User: What is the target, and where is its binding site?

Advisor: It is the protein YciE. The site is a helical surface mixing hydrophobic and polar side chains.

User: Here is the target sequence: MADTSATREIFVTGLKNAHAMENQALSIMKPQVSRIENYPEVARRLEEHIRETEGQMTRLEELLQQLDESHSSMKDMALSFTGSMAAMGHTIAGDEIVKNSFANFAFENYEIAAYKSLLTVAELGGFPSATSALQANLQEEQNMAKWIDDNLRTVTTRFVELREAGESAKV

And the starting minibinder: NNSSSSKSKPQQYLEAQILAFLLPKAKKNGDPKAIEKIVKRLEKLRDNTDDVSLKAFALFEILFAQ

In silico complex, binder last:
Amino acid sequence: MADTSATREIFVTGLKNAHAMENQALSIMKPQVSRIENYPEVARRLEEHIRETEGQMTRLEELLQQLDESHSSMKDMALSFTGSMAAMGHTIAGDEIVKNSFANFAFENYEIAAYKSLLTVAELGGFPSATSALQANLQEEQNMAKWIDDNLRTVTTRFVELREAGESAKV
Amino acid sequence: NNSSSSKSKPQQYLEAQILAFLLPKAKKNGDPKAIEKIVKRLEKLRDNTDDVSLKAFALFEILFAQ
């Protein structure tokens, strides 16, 4: 993996893809936070993770600046995510909190793999100065995925309890 | 030989990055045979990896290919 021209192009494209991915993550999480009424622990963690995601985007922008890359091509990649991810959010409107937890968990795992692949290219392709920022982003995604997984029983149990009590359970 | 344990984790992540690099180029070029080839590789990665994050990655990239 010593061809710096091809490896640089793969790495730069990967950073731009990750930035678009994080912008899509914000568009997925923000509407969920605005709808949550009966799951305050989920709302608080999502709000925290939105702030983490904004910080992740800043780190990616700084890396791209260090590589003399503009933001102009990132818009094209953000558009490629928008339709599929928006449709996912709308499709699970019926049992929103539980299905949204599934969707959030799946997307966090996508993000984990994206950052692990970027770290692999950074290490093999001669971009070691990027490793610290990418590892910070990866750790935050791993923490969020773990939190969602650990919290699934609690969310599901509360959903059933609210339904059995005749209360609003979806949000 | 296509043994089920043939690729290391770094090799799997490098392949994932290469496929994610190639897929939007194939879509922009309107090359359905290239898209099909990339999707088949993503399906193989999805099915053969024991890493849940790589499974999710492959699934999303297959979705984006549509």
């Amino acid at each position: 993996m010593a061809d710096t021209s091809a490896t640089r192009e793969i790495f730069v494209t990967g950073l731009k893809n990750a930035h678009a991915m994080e912008n899509q993550a914000l568009s997925i999480m923000k509407p969920q936070v605005s709808r949550i009424e009966n799951y305050p622990e989920v709302a608080r963690r999502l709000e925290e993770h939105i702030r983490e995601t904004e910080g992740q985007m800043t780190r990616l922008e700084e890396l791209l600046q260090q590589l003399d890359e503009s933001h102009s091509s990132m818009k094209d990649m953000a558009l490629s995510f928008t339709g599929s991810m928006a449709a996912m959010g709308h499709t699970i409107a019926g049992d929103e909190i539980v299905k949204n937890s599934f969707a959030n968990f799946a997307f966090e795992n996508y993000e984990i793999a994206a950052y692990k692949s970027l770290l692999t290219v950074a290490e093999l392709g001669g971009f070691p100065s990027a490793t610290s920022a990418l590892q910070a982003n990866l750790q935050e995604e791993q923490n969020m995925a773990k939190w969602i997984d650990d919290n699934l029983r609690t969310v599901t149990t509360r959903f059933v309890e609210l339904r059995e009590a005749g209360e609003s359970a979806k949000v | 030989n296509n043994s089920s344990s043939s690729k290391s984790k770094p090799q799997q992540y490098l392949e994932a990055q290469i496929l994610a690099f190639l897929l939007p180029k194939a879509k922009k070029n309107g090359d359905p045979k290239a898209i099909e080839k990339i999707v088949k590789r993503l399906e193989k990665l999805r099915d053969n990896t024991d890493d849940v994050s790589l499974k999710a990655f492959a699934l999303f990239e297959i979705l984006f290919a549509q």

How do they meet?

Advisor: Through the binder's first and third helices. All structures and effects here come from computational prediction, not measurement. Each mutant is compared with the parent, the best binder so far, and replaces it only if predicted to bind better.

User: Is p.Asp51Gly predicted to bind more strongly or more weakly than the parent?

Advisor: Neither; it is about equivalent. Loop residue Asp51 only grazes target Lys116, so glycine presumably gives up little. Target Ser117 trades its hydrogen bond with binder Gln17 for a backbone one with Tyr13.

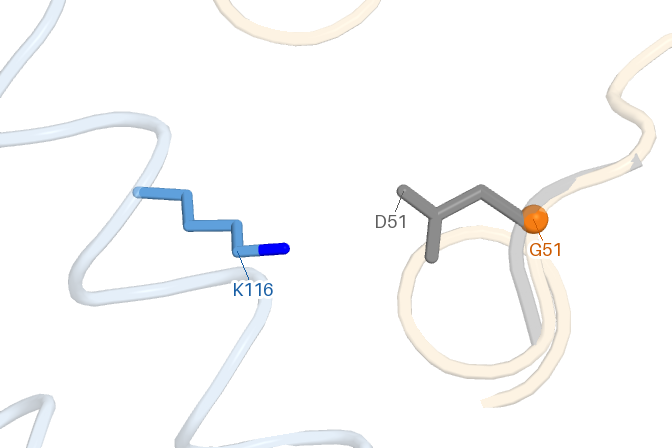
Close-up of p.Asp51Gly by Lys116, with the old side chain gray, the new orange and target residues blue. In every panel, a dashed line is a polar contact in that particular model; the text follows the consensus of the predictions, so the two can differ.

User: Would p.Tyr13Asn + p.Leu14Ile strengthen the predicted grip?

Advisor: No, it stays roughly level. Tyr13, in the first helix, lies against target Ala113, Lys116 and Ser117. Asn13 keeps only Ser117, with a backbone hydrogen bond, but adds Thr120. Ile14 also settles against Thr120, perhaps compensating for the missing ring.

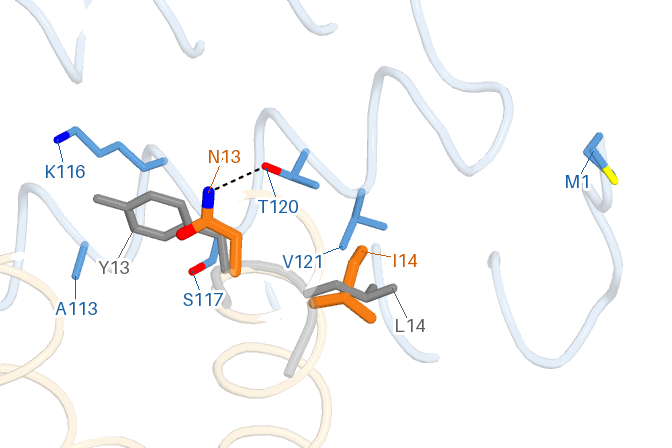
p.Tyr13Asn + p.Leu14Ile near target Ala113, Lys116, Ser117 and Thr120.

User: Is predicted binding worse after p.Ser5Lys + p.Phe64Leu?

Advisor: No, it is better, and this becomes the parent. Loop position 5 makes no lasting contact either way. In the third helix, Leu64 keeps target Phe81 and Met85 but releases Ser84 and Tyr110, while binder Ala20 gains a backbone hydrogen bond with target Asn17. Leucine may fit more comfortably, though neither mutation is tested alone.

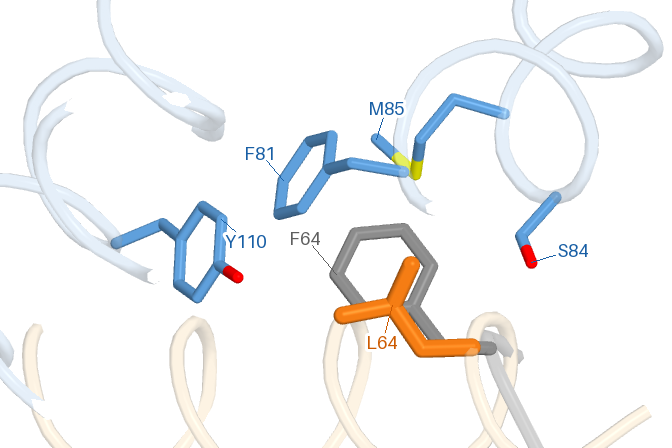
p.Phe64Leu beside target Phe81, Ser84, Met85 and Tyr110.

User: Is p.Ser53Leu + p.Leu63Glu likely to gain or lose affinity?

Advisor: Likely to lose a great deal, with no reliable pose modelled. Leucine cannot make Ser53's side-chain hydrogen bond to target Asn109, and glutamate puts a charge where Leu63 meets hydrophobic target Met88. Either could be responsible.

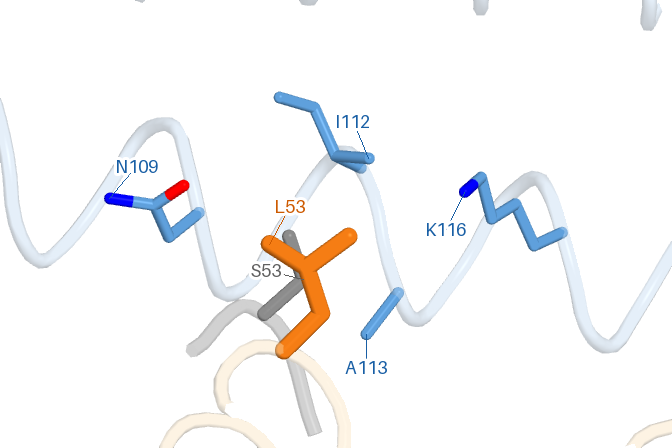
p.Ser53Leu near target Asn109, Ile112 and Ala113.

User: Which describes p.Ala56Met in the predictions: stronger or weaker?

Advisor: Weaker. Ala56 sits against target Asn109 and Tyr110, and methionine also reaches Ala106. Since the extra contact does not help, the space probably suits a small side chain.

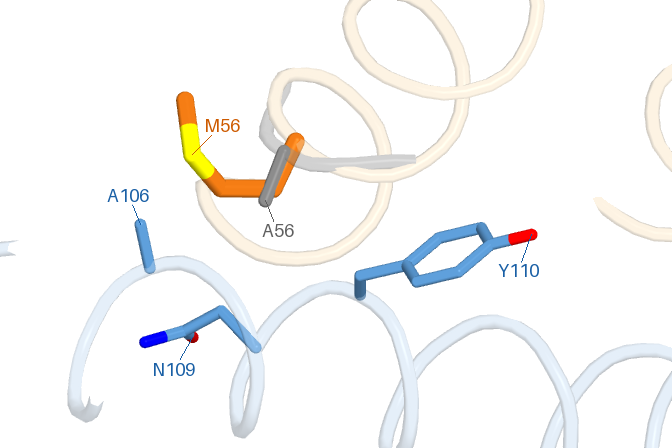
p.Ala56Met beside target Ala106, Asn109 and Tyr110.

User: Would p.Tyr13Met + p.Leu63Ile tighten modelled binding?

Advisor: No, it weakens it greatly. Met13 exchanges target Ala113 for Thr120, and Ile63 keeps Met88. Binder Asp51 gains a salt bridge to target Lys116, but the binder's Lys25 loses one to Glu9 and its Ala20 loses the bond to Asn17. The first helix may be seated less well.

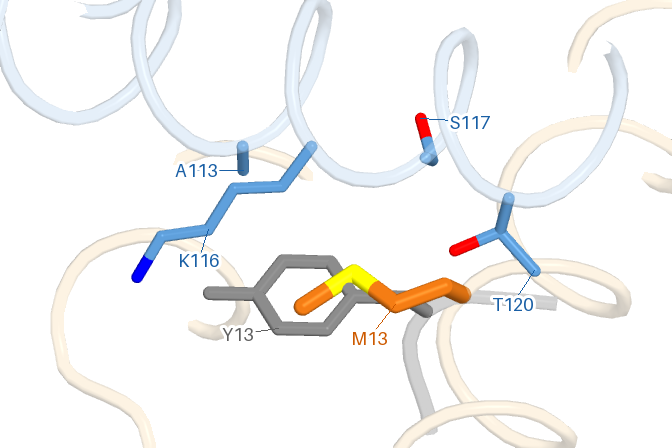
p.Tyr13Met near target Ala113, Lys116, Ser117 and Thr120.

User: Does p.Phe21Lys make a worse binder in the predictions?

Advisor: Yes, far worse, with no dependable placement. Phe21 covers target Glu9, Ile10 and Thr13. Lysine could in principle pair with Glu9, but this patch apparently needs a broad hydrophobic surface.

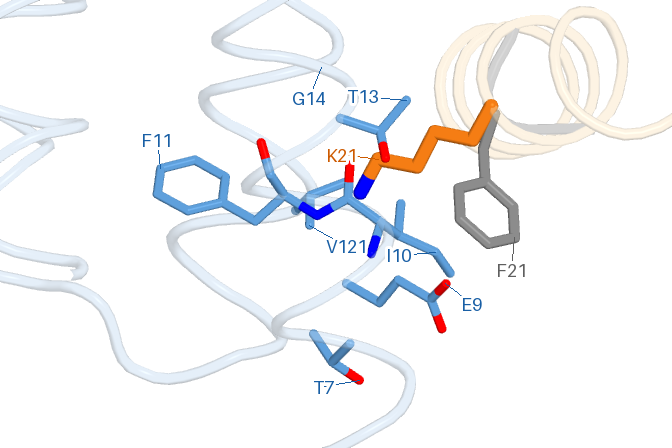
p.Phe21Lys overlaid on the parent's pose, near target Glu9, Ile10 and Thr13.

User: Should p.Leu14Ala + p.Leu64Met gain or lose affinity?

Advisor: It is expected to lose. Leu14 rests on target Leu124, which alanine hardly reaches. Met64 keeps target Phe81 but swaps Met85 for polar Ser84. Both thin the hydrophobic packing, so either may contribute.

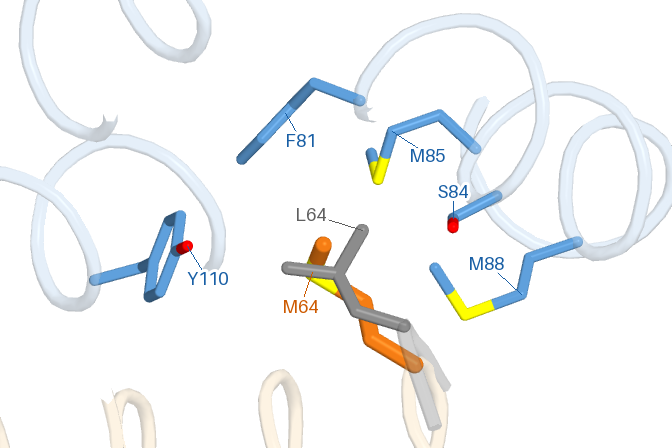
p.Leu64Met near target Phe81, Ser84 and Met85.

User: Is p.Tyr13Leu + p.Phe57Trp modelled as stronger or weaker?

Advisor: Weaker, although binder Asp51 gains a salt bridge to target Lys116. Leu13 exchanges target Ala113 for Thr120. Phe57 lies across target Tyr110, Ala113 and Ala114, and tryptophan loses Ala114, perhaps being too bulky to sit as deeply.

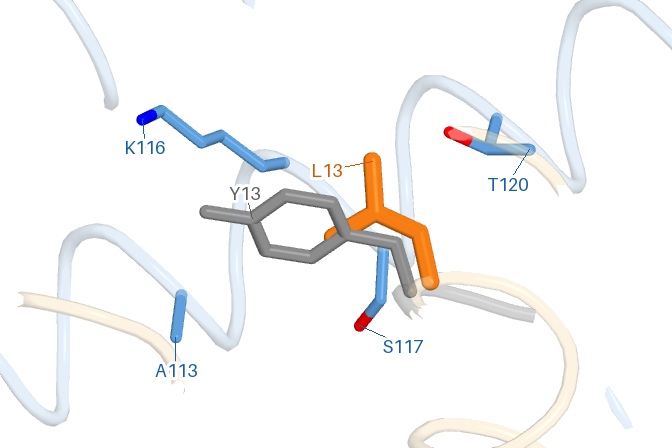
p.Tyr13Leu near target Ala113, Lys116, Ser117 and Thr120.

User: Would p.Gln17Asp + p.Phe21Ile strengthen the computed grip?

Advisor: No, it weakens drastically, leaving the pose uncertain. Gln17 hydrogen-bonds to target Ser117 and touches Leu118 and Val121, hydrophobic neighbors that should disfavor a short, charged aspartate. Isoleucine also removes the ring at 21, so the causes cannot be separated.

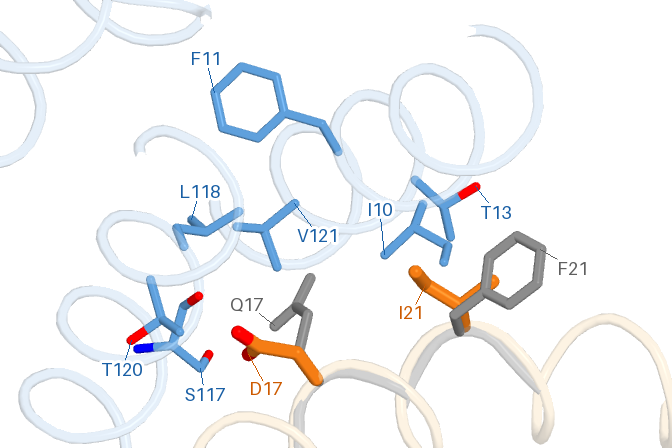
p.Gln17Asp + p.Phe21Ile overlaid on the parent's pose, near target Ile10, Thr13, Ser117 and Val121.

User: Is the binder predicted to be worse after p.Leu63Trp?

Advisor: Yes, much worse. Tryptophan keeps target Met88 and adds Ser84, Met85 and Ala87, but binder Leu64 loses Met85 and binder Ala20 loses its bond to Asn17. The large ring seems to displace useful contacts.

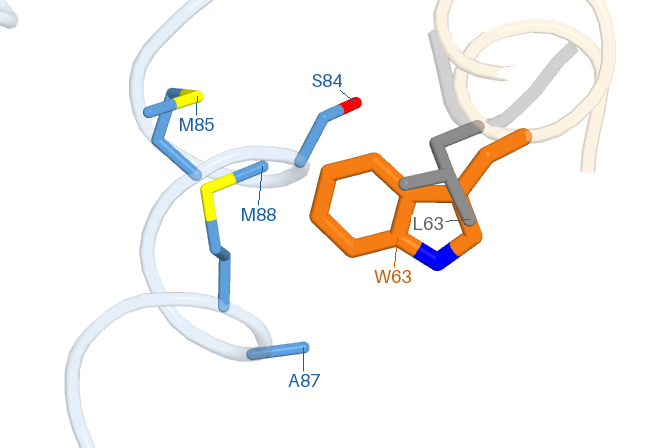
p.Leu63Trp beside target Ser84, Met85, Ala87 and Met88.

User: Assess the likely affinity of p.Leu54Ile + p.Ala56Lys.

Advisor: It likely falls sharply, and no trustworthy pose emerges. Leu54 only brushes target Ala113. A long, charged lysine in Ala56's place against target Asn109 and Tyr110 is the likelier cause, given the methionine result.

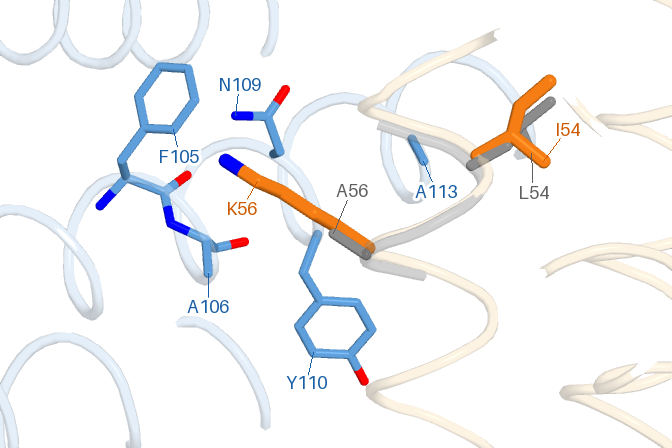
p.Leu54Ile + p.Ala56Lys overlaid on the parent's pose, near target Asn109, Tyr110 and Ala113.

User: Is p.Tyr13Leu + p.Leu64Tyr a stronger or weaker predicted binder?

Advisor: A weaker one. Leu13 again trades target Ala113 for Thr120. Tyr64 leaves target Phe81 and Met85 to touch Ser84 and hydrogen-bond to Ser80, while binder Leu63 loses Met88. The polar bond may be poor compensation for hydrophobic packing.

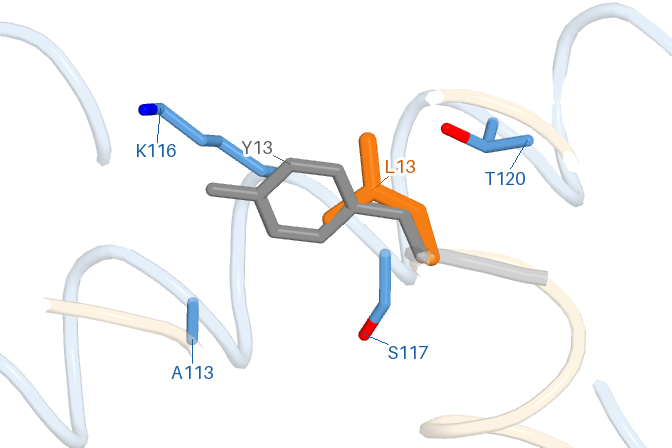
p.Tyr13Leu beside target Ala113, Lys116, Ser117 and Thr120.

User: Would p.Ala58Gly strengthen modelled binding?

Advisor: Yes, and it becomes the parent. Neither residue at this third-helix position has a persistent target contact, so the contacts do not explain the gain.

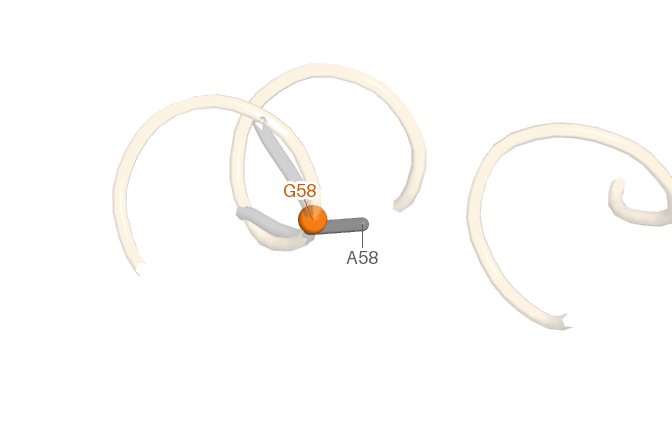
p.Ala58Gly, with no target residue close enough to draw.

User: Is predicted binding worse with p.Leu22Asn + p.Val52Lys?

Advisor: Yes. Val52 skims target Asn109, whereas lysine lies against both Phe105 and Asn109, but binder Phe60 loses target Met88. Position 22 stays off the interface, so any effect of asparagine is presumably indirect, perhaps through the fold.

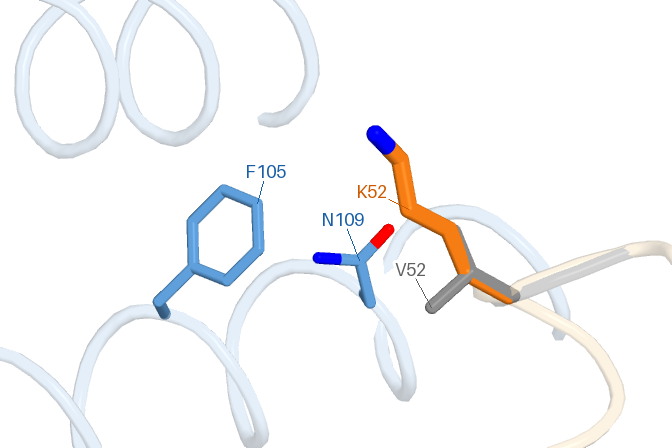
p.Val52Lys beside target Phe105 and Asn109.

User: Is p.Val52Lys + p.Leu63Met likely to gain or lose affinity?

Advisor: Likely neither. Lys52 makes the same contacts, and Met63 reaches target Met88, where this parent's Leu63 only grazes Ser84. Either Asn22 caused the previous loss, or Met63 offsets a cost of Lys52.

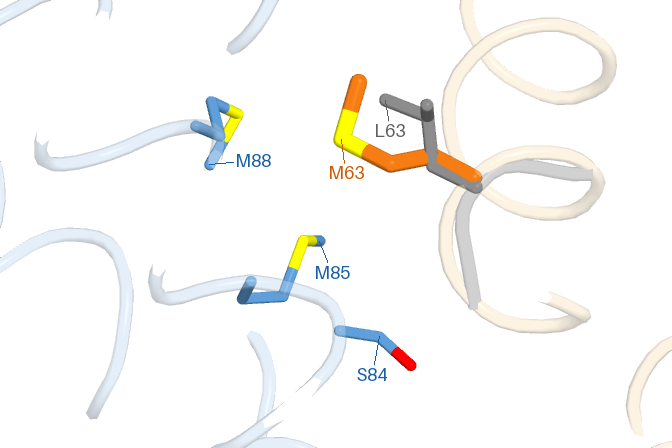
p.Leu63Met near target Ser84, Met85 and Met88.

User: Does p.Phe60Val + p.Leu64Tyr come out stronger or weaker?

Advisor: Far weaker in the prediction. Phe60 nestles among target Met85, Met88, Ala106, Phe107 and Tyr110, and valine retains only Tyr110, probably leaving a hydrophobic hollow unfilled. Tyr64 holds only target Phe81, and binder Lys27 loses its hydrogen bond to target Ser84.

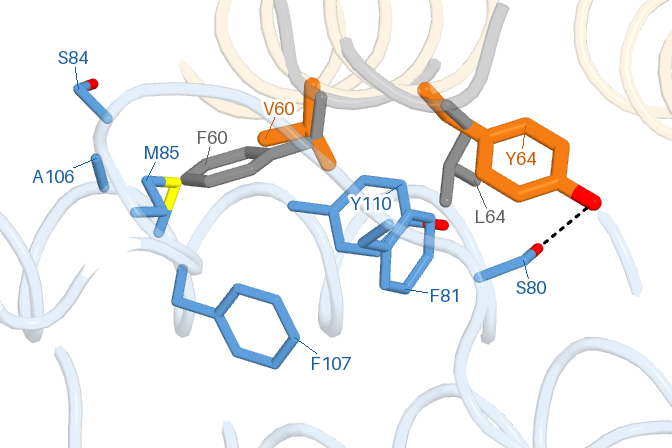
p.Phe60Val + p.Leu64Tyr near target Phe81, Met85, Phe107 and Tyr110.

User: Would p.Pro24Trp + p.Leu63Met strengthen the predicted grip?

Advisor: Yes, and it becomes the parent. Pro24 touches target Met77, while tryptophan spans Met77 and Thr13. Met63 again reaches Met88, though binder Ala20 loses its bond to Asn17. The broader ring plausibly helps, but it is never tested alone.

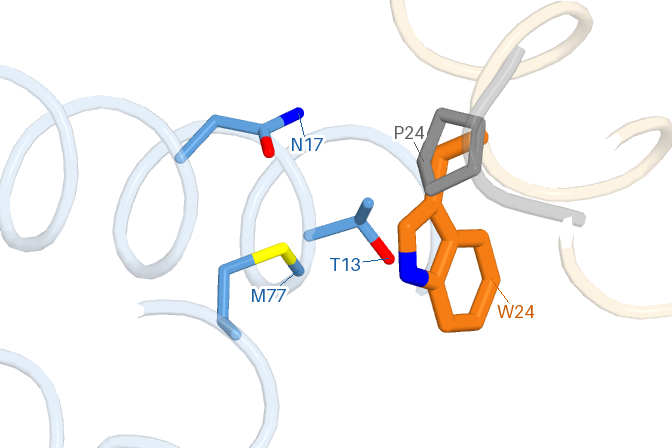
p.Pro24Trp near target Thr13, Asn17 and Met77.

User: Which design is best overall?

Advisor: That mutant, carrying p.Ser5Lys + p.Pro24Trp + p.Ala58Gly + p.Leu63Met + p.Phe64Leu. It is predicted to bind far better than the start, through a confidently modelled interface.

Its sequence is: NNSSKSKSKPQQYLEAQILAFLLWKAKKNGDPKAIEKIVKRLEKLRDNTDDVSLKAFGLFEIMLAQ

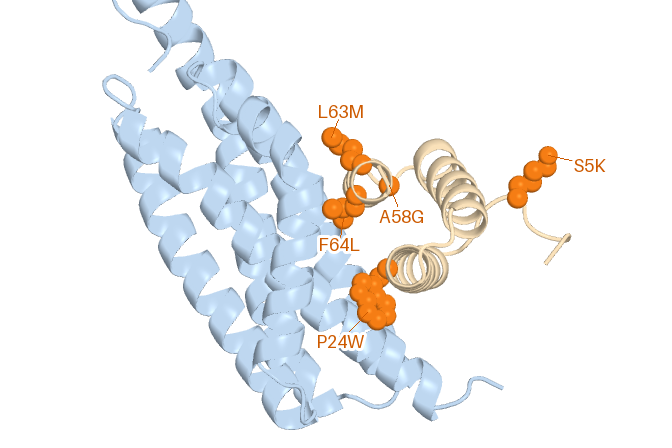
The final complex, with the target pale blue, the binder pale orange and changed side chains as orange spheres.

User: What does this target want from a binder?

Advisor: The predictions favor hydrophobic side chains sized to their sites. In the binder's first helix, that means Phe21 over target Ile10 and Thr13, probably with Trp24 on Met77 and Leu14 on Leu124. In the third, they favor Phe57 and Phe60 around target Tyr110, a small Ala56, methionine or leucine at 63 near Met88, and Leu64 against Phe81 and Met85.

The best design also keeps hydrogen bonds from binder Gln17, Lys27, Ser53 and Glu61 to target Ser117, Ser84, Asn109 and Tyr110, respectively. Tyrosine or possibly asparagine suits position 13, and glycine is favored at 58 for unclear reasons.

The clearest things to avoid are lysine at 21, long side chains at 56 and tryptophan at 63. Paired mutations also caution against shrinking Phe60, negative charge at 17 or 63, leucine or methionine at 13, and tyrosine at 64. More contacts alone do not ensure better predicted binding.